# A nanobody against the regulator YhcF

The starting design is a nanobody that sits against a helix, neighboring strands and loops of YhcF, a GntR-family transcriptional regulator from Actinomycetes. CDR3 makes most of the contacts, with CDR1 and CDR2 alongside. All structures and outcomes here are computed, and none has been checked by experiment.

Target sequence: MLDIVIDSDSSVPPFEQLRRRIVELVRDGELIAGTKLPTVRGMAETLGIAPNTVAKTYRELEQLGVLETRGRAGTFIADSGDPTRSLAQQATIEYVASARVLGMSDEEIIEFVEAALRA

Starting nanobody: QVQLQESGGGLVQAGDSLRLSCAASGRTTDSYAVGWFRQAPGKEREFVAASDGKTIYADSVKGRFTISRNNAKNTVYLQMNSLKPEDTAVYYCVAGYQYDDDEPFEADEVVYWGQGTQVTVSS

A model of the two together, with the target as the first chain:
């Protein structure tokens, strides 16, 4: 049984909470390569969330290389399923783009990251 | 990403047959459950057929429609026989993840939708 809880009171959307938790479980070794995930409907029933939310999450995880589909056999954690580097690169690109829209210098961009690390 | 493009729709008379095709990108027919939905004027999208090794049909089309796929061509087909005016709709090719045995897709489980092809059956 997967240790996943969705907090309906969170400002983080349910699909993002689920995505983050699955990535954590993969990184922590609790979901190893080749582990079969529940069907979209099965996961949605277990978590008490809409099937569309699970489907969107599975699609995003597949796009990140965390999981792969094998047709009727199901959906599985991919062999190179730890997306840490890819997700970190994407998050960094998005942060820098947003910071530049706000007019931050390269030095300020770095300073904010350093400050966040100390928090 | 998965892209789905339908073709083969048109205007036919009641009792006629039509075959719809859906060209899919990548390895879609090998990697996903595939299927068809339709939307009649003024109605919600409704399940028609799905294939994930086994085939499932809506009761309203059982015995008249046949879903098939050719994995080598990455193509999904819907053979529609004995068409009725009630079959008039936009038909959408769909793809999604594995579903539980013998349960049709729900629309909110669908991950990828095609653009649709119109089928009109005159009386």
């Amino acid at each position: 049984m997967l240790d996943i809880v969705i907090d309906s009171d969170s400002s983080v959307p349910p699909f993002e909470q689920l995505r983050r938790r699955i990535v954590e479980l993969v990184r922590d070794g609790e979901l190893i390569a080749g582990t079969k995930l529940p069907t979209v409907r099965g996961m949605a029933e277990t978590l008490g969330i809409a099937p569309n939310t699970v489907a969107k999450t599975y699609r995003e995880l597949e796009q990140l290389g965390v999981l792969e589909t094998r047709g009727r056999a199901g959906t599985f954690i991919a062999d190179s399923g730890d997306p840490t580097r890819s997700l970190a690169q994407q998050a960094t690109i998005e942060y820098v783009a947003s910071a530049r829209v706000l007019g931050m210098s390269d030095e300020e961009i770095i300073e904010f990251v350093e400050a966040a690390l100390r928090a | 990403q998965v892209q789905l493009q339908e073709s083969g729709g048109g205007l036919v008379q009641a009792g006629d047959s039509l075959r719809l095709s859906c060209a899919a990108s990548g390895r879609t027919t090998d990697s996903y459950a595939v299927g068809w939905f339709r939307q009649a004027p003024g109605k919600e999208r409704e399940f028609v057929a799905a294939s994930d090794g086994k085939t499932i049909y809506a009761d309203s089309v059982k015995g008249r429609f046949t879903i098939s796929r050719n994995n080598a061509k990455n193509t999904v087909y819907l053979q529609m026989n004995s068409l009725k005016p009630e079959d008039t709709a936009v038909y959408y090719c769909v793809a999604g993840y594995q579903y539980d045995d013998d349960e049709p897709f729900e629309a909110d489980e669908v991950v990828y939708w095609g653009q649709g092809t119109q089928v009109t059956v005159s009386s």

Numbering runs sequentially along each chain, without an antibody scheme. The nanobody's Tyr32 and Tyr97 meet the target's Glu62 and Thr69, while its acidic CDR3 residues face the target's Arg41 and Arg72. Each candidate mutates the running best, initially the starting design, and is compared with it.

## The helix face and neighboring arginines

What happens with Tyr32Thr in CDR1 and Tyr97Phe in CDR3? The predicted loss is large. Both tyrosines originally hydrogen-bond to the target's Glu62, and the candidate has no reliable pose. Threonine is shorter and phenylalanine lacks the hydroxyl, so both bonds may be forfeited.

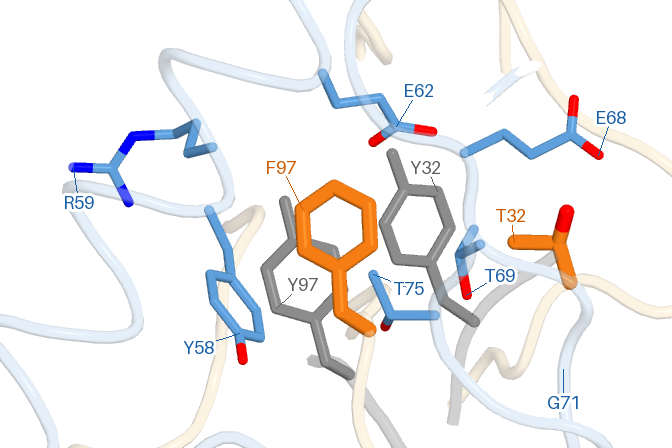
Tyr97Phe and Tyr32Thr near target Tyr58, Arg59, Glu62 and Thr69, with old side chains gray, new ones orange and target residues blue. Throughout, dashed lines are the polar contacts of just the one model drawn; the text follows the consensus of the predictions, so the two can differ.

And if Tyr97Phe comes with Ser31Asp in CDR1? The modelled interface deteriorates. Asp31 keeps serine's backbone bonds to the target's Thr69 and Gly71. Phe97 still lies against target Val40, Tyr58 and Thr69 but loses the hydrogen bonds to Glu62 and the Arg59 backbone, suggesting that the ring alone is not enough.

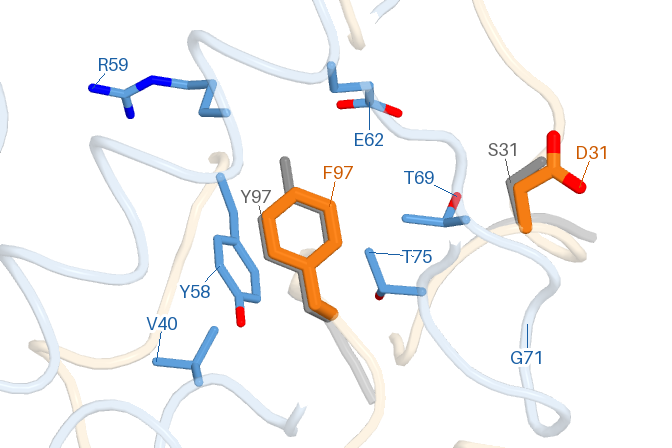
Tyr97Phe and Ser31Asp near target Tyr58, Glu62, Thr69 and Gly71.

How do Asp101Trp and Glu109Ile fare in CDR3? They bring a large predicted loss. Hydrophobic side chains replace salt bridges to the target's Arg72 and Arg41, respectively, and no dependable pose emerges. Either the lost charge or the new shapes could be responsible.

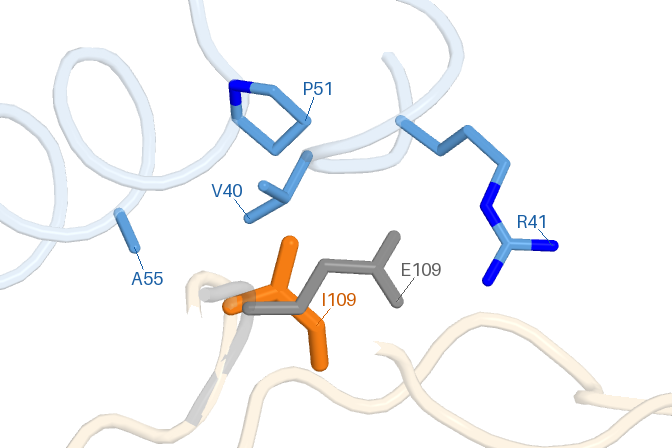
Glu109Ile, laid onto the earlier design's pose, near target Val40, Arg41 and Pro51.

What about Tyr32Phe with Asp52Glu in CDR2? The modelled interface deteriorates sharply, leaving the placement uncertain. Phenylalanine cannot repeat Tyr32's hydrogen bond to target Glu62, and glutamate lengthens a side chain already resting against target Arg72.

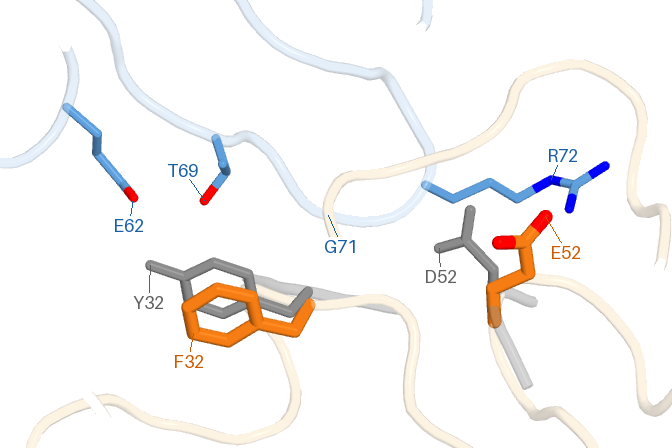
Tyr32Phe and Asp52Glu near target Glu62, Thr69 and Arg72.

Where do Gly53Trp in CDR2 and Tyr97Asn lead? The result is a large predicted loss, with no settled pose. Gly53 only grazes the target's Arg72, and tryptophan adds considerable bulk there. Asparagine gives up the ring that lies against target Val40, Tyr58 and Thr69.

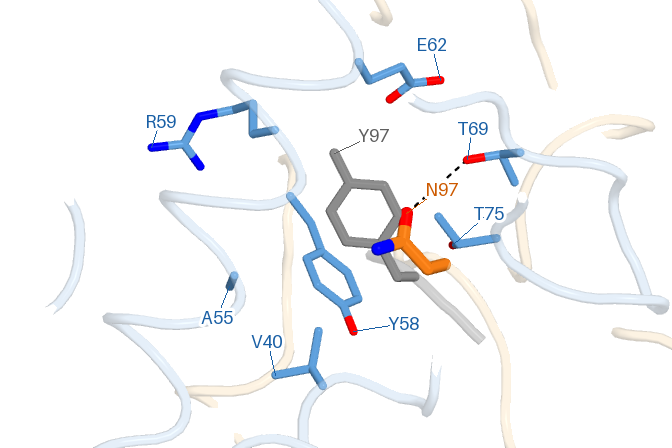
Tyr97Asn near target Val40, Tyr58, Glu62 and Thr69.

How does Asp52Asn with Tyr97Trp compare? Its modelled interface deteriorates greatly and cannot be placed reliably. Asparagine removes a negative charge beside target Arg72. Tryptophan stays aromatic, but may not fit where tyrosine reaches target Glu62. The starting design remains the running best.

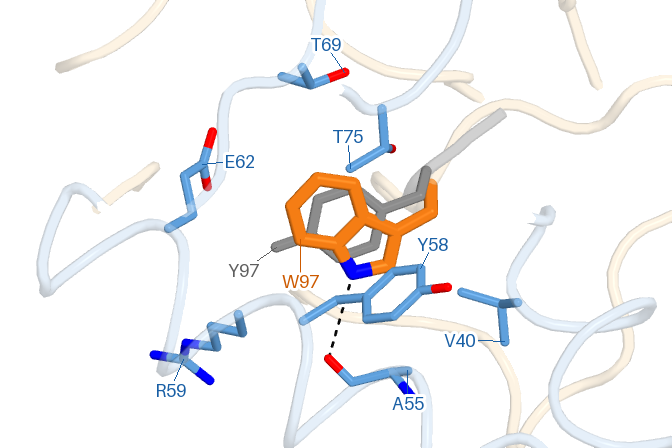
Tyr97Trp near target Tyr58, Arg59, Glu62 and Thr69.

## CDR3 beside Pro51, and the CDR1 edge

What follows from Phe105Leu and Asp108Gly in CDR3? There is a predicted gain, and both mutations enter the running best. Leu105, like phenylalanine, merely brushes target Arg41. Gly108 makes only light contact where aspartate rested on target Pro51 and bonded through its backbone to Asn52.

Elsewhere, the nanobody's Asp101 gains a salt bridge to Arg41, and its Lys54 no longer sits against the similarly charged target Arg72. Glycine's flexibility may let the loop settle differently, though neither mutation is tested alone.

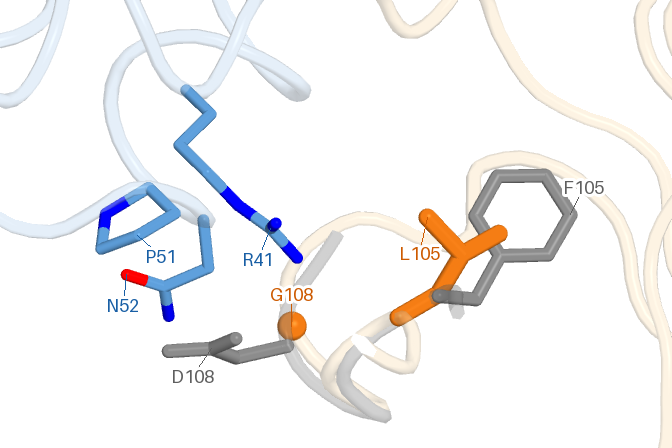
Asp108Gly and Phe105Leu near target Arg41, Pro51 and Asn52.

What if Asp101Asn accompanies the reversal Gly108Asp? The outcome is a predicted loss. Asp108 recovers its contacts with target Pro51 and Asn52, while position 101 trades its salt bridge to Arg41 for a neutral hydrogen bond. Either the missing charge or a less flexible loop could explain it.

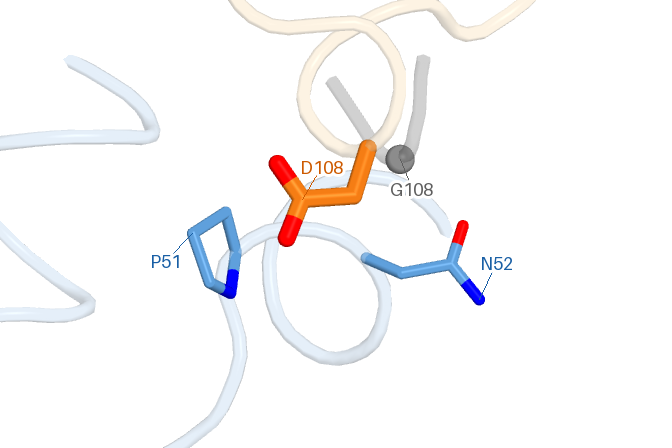
Gly108Asp near target Pro51 and Asn52.

What do Ser31Asn and Asp52Thr do? The modelled interface deteriorates markedly. Asn31 retains the backbone bonds to target Thr69 and Gly71, and position 52 still just skims Arg72. The nanobody's Tyr97 loses its bond to the target's Arg59 backbone, but these shifts hardly explain so large a drop.

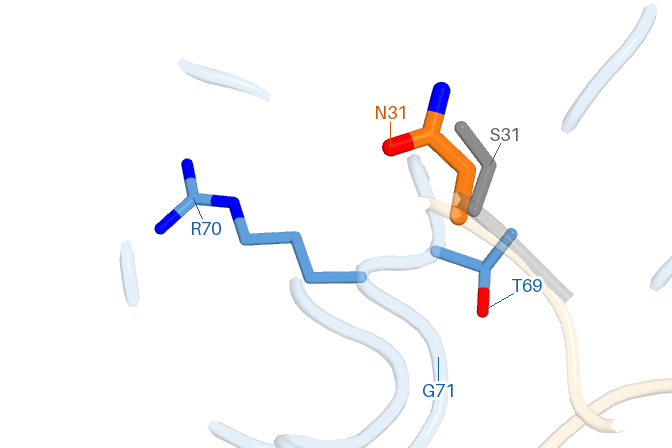
Ser31Asn near target Thr69, Arg70 and Gly71.

## Around Arg59 and the flanking loops

How do Asp30Gln in CDR1 and Tyr97Glu turn out? They give a large predicted loss and no trustworthy pose. Asp30 is only loosely in touch with target Arg70 and Gly71. Glutamate at 97 removes the ring and would bring negative charge toward target Glu62, a likely mismatch.

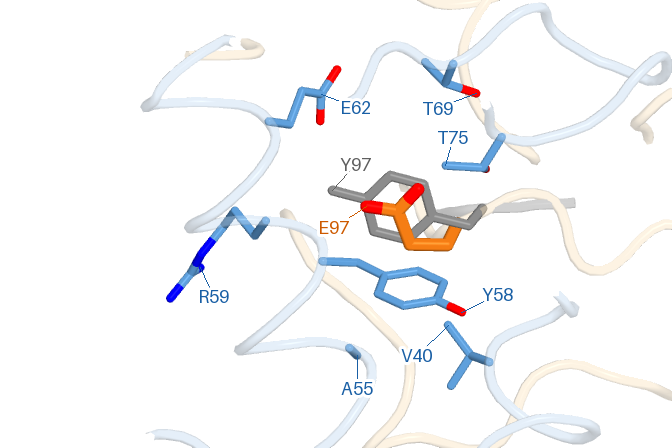
Tyr97Glu, laid onto the earlier design's pose, near target Tyr58, Arg59 and Glu62.

What comes of Tyr97His with Val111Leu in CDR3? The modelled interface deteriorates steeply, and the pose is unresolved. Histidine can hydrogen-bond but may fall short of tyrosine's reach to target Glu62. Leucine enlarges a side chain already touching target Arg59.

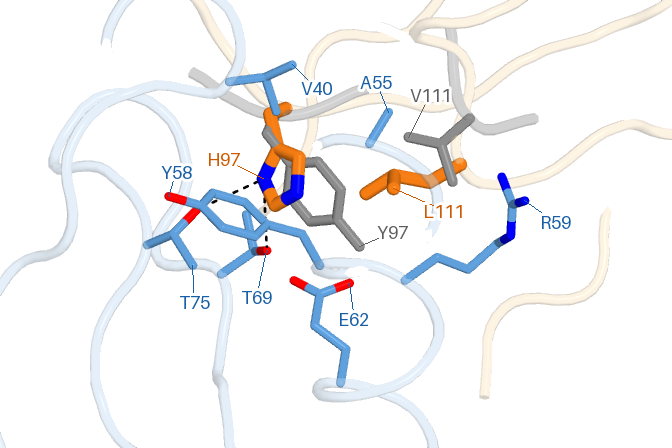
Tyr97His and Val111Leu near target Tyr58, Arg59 and Glu62.

What is the effect of Asp30Gly with Tyr112Met in CDR3? The predicted loss is large, with no convincing placement. Glycine may loosen CDR1 beside target Arg70 and Gly71. Methionine removes the ring against target Arg59, the kind of flat surface that often suits arginine.

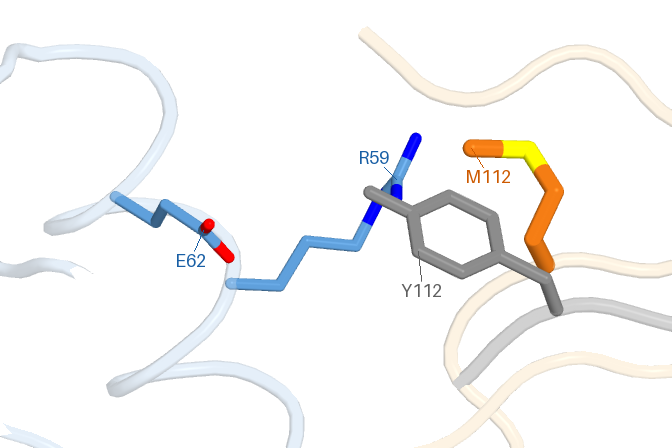
Tyr112Met near target Arg59 and Glu62.

And Asp52Gly together with Gly108Asp? The modelled interface deteriorates heavily. Position 52 stays in faint contact with target Arg72, and Asp108 only grazes Asn52. The nanobody's framework Arg69 now approaches the target's Arg72, a possible repulsion with no Asp52 to offset it.

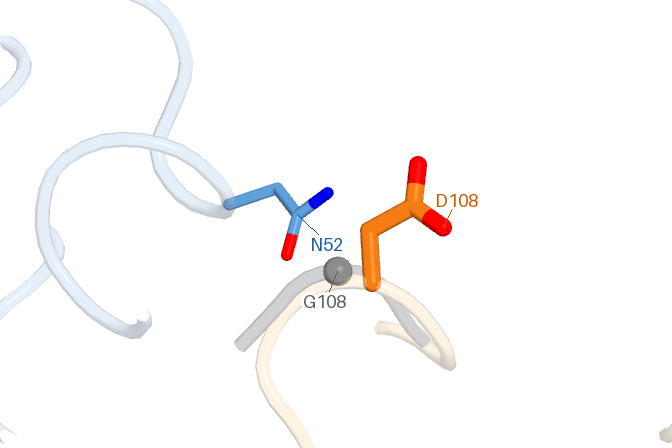
Gly108Asp beside target Asn52.

## The Thr39 and Arg72 loops and their surroundings

Where does Asp52Thr with Gln98Tyr in CDR3 stand? The modelled interface holds about level, and the running best is unchanged. Thr52 has no steady target contact. Tyr98 replaces glutamine's hydrogen bond to the target's Arg72 backbone with packing against Gly71 and Arg72, and the nanobody's Tyr99 reaches Arg41. Gains and losses may cancel.

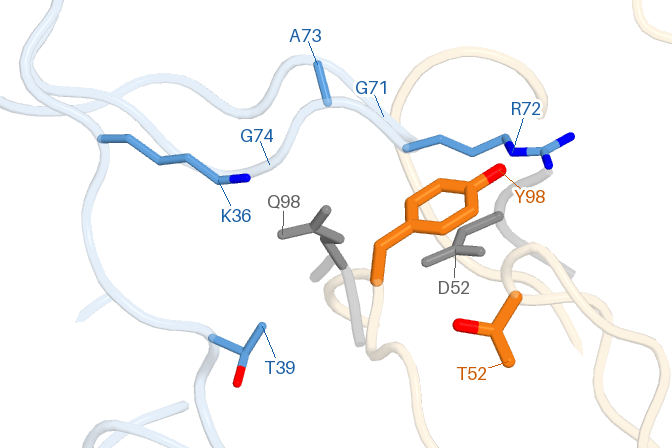
Gln98Tyr and Asp52Thr near target Thr39, Gly71, Arg72 and Gly74.

How about Tyr32Trp with Glu103Asp in CDR3? A large predicted loss follows, and the pose is unreliable. Glu103 is by now only lightly touching target Arg41, and aspartate shortens it. Tryptophan may be unable to copy Tyr32's fit against target Glu62 and Thr69.

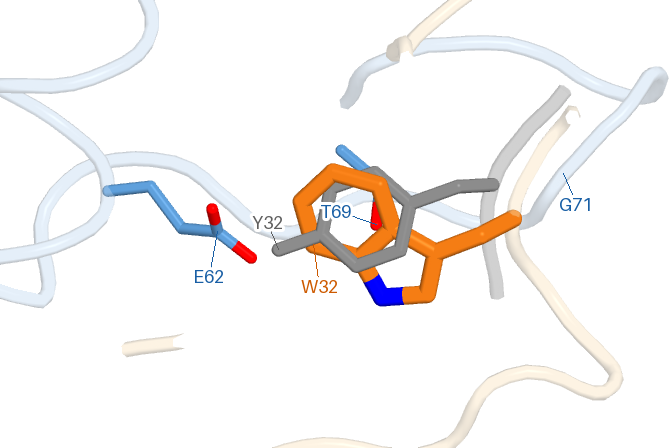
Tyr32Trp near target Glu62, Thr69 and Gly71.

What do Asp100Ser and Glu109Gly bring to CDR3? The modelled interface improves, and both are carried forward. Position 100 moves from the target's Thr39 to Arg41. Gly109 just brushes target Val40 and Ala55, and the Arg41 salt bridges from both Glu109 and Asp101 disappear.

In exchange, the nanobody's Gln98 bonds backbone to backbone with target Val40, and its Tyr97 shifts from Val40 onto Ala55 and Arg59. Smaller side chains may let the loop seat more closely, though the credit cannot be divided.

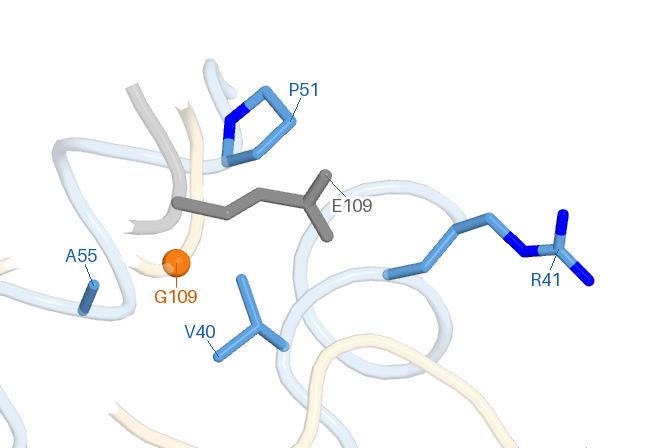
Glu109Gly near target Val40, Arg41, Pro51 and Ala55.

What happens with Asp30Ser and Tyr32Ser? This candidate shows a predicted loss. Ser30 loses aspartate's light target contact. Ser32 only skims target Thr69 and makes no bond to Glu62, probably because it is too short. The nanobody's Ser31 also loses its backbone bond to Thr69.

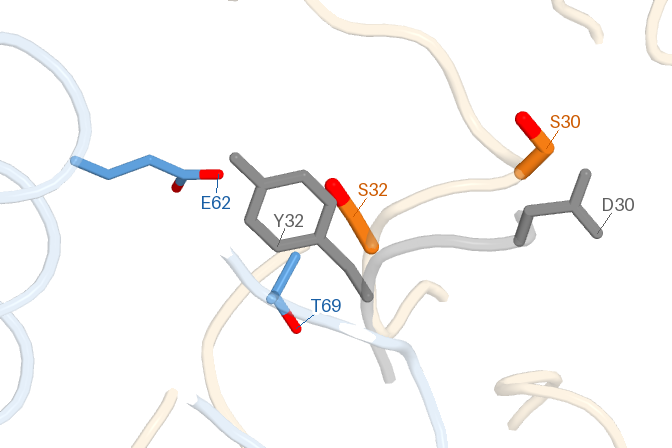
Tyr32Ser and Asp30Ser near target Glu62 and Thr69.

## The whole interface

The best design overall carries Asp100Ser, Phe105Leu, Asp108Gly and Glu109Gly. It shows a large predicted gain over the start, although its modelled interface is only moderately certain.

Final nanobody: QVQLQESGGGLVQAGDSLRLSCAASGRTTDSYAVGWFRQAPGKEREFVAASDGKTIYADSVKGRFTISRNNAKNTVYLQMNSLKPEDTAVYYCVAGYQYSDDEPLEAGGVVYWGQGTQVTVSS

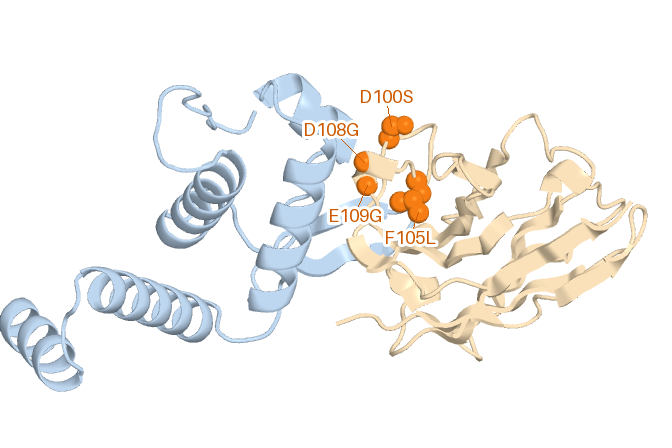
The final complex, with the target pale blue, the nanobody pale orange and side chains that differ from the start as orange spheres.

The predictions favor tyrosine at nanobody positions 32 and 97, each offering a ring for the target's Thr69 region and a hydroxyl for Glu62. Every candidate replacing either does worse, even with another aromatic, although each also carries a second mutation.

They also favor small residues at CDR3 positions 100, 108 and 109, alongside Leu105. In the final model, backbone bonds join the nanobody's Gln98 and Tyr99 to target Thr39, Val40 and Arg41, and its Gly108 and Val110 to Asn52. Salt bridges to Arg41 appear dispensable in this setting.

Around that core, the models favor keeping Ser31's backbone against target Thr69 and Gly71, and Val111 and Tyr112 against Arg59. Asp52 forms a salt bridge with target Arg72, though threonine is tolerated there alongside Tyr98. They disfavor replacing the tyrosines at 32 and 97, restoring aspartate at 108 and, more tentatively, placing positive charge near Arg72.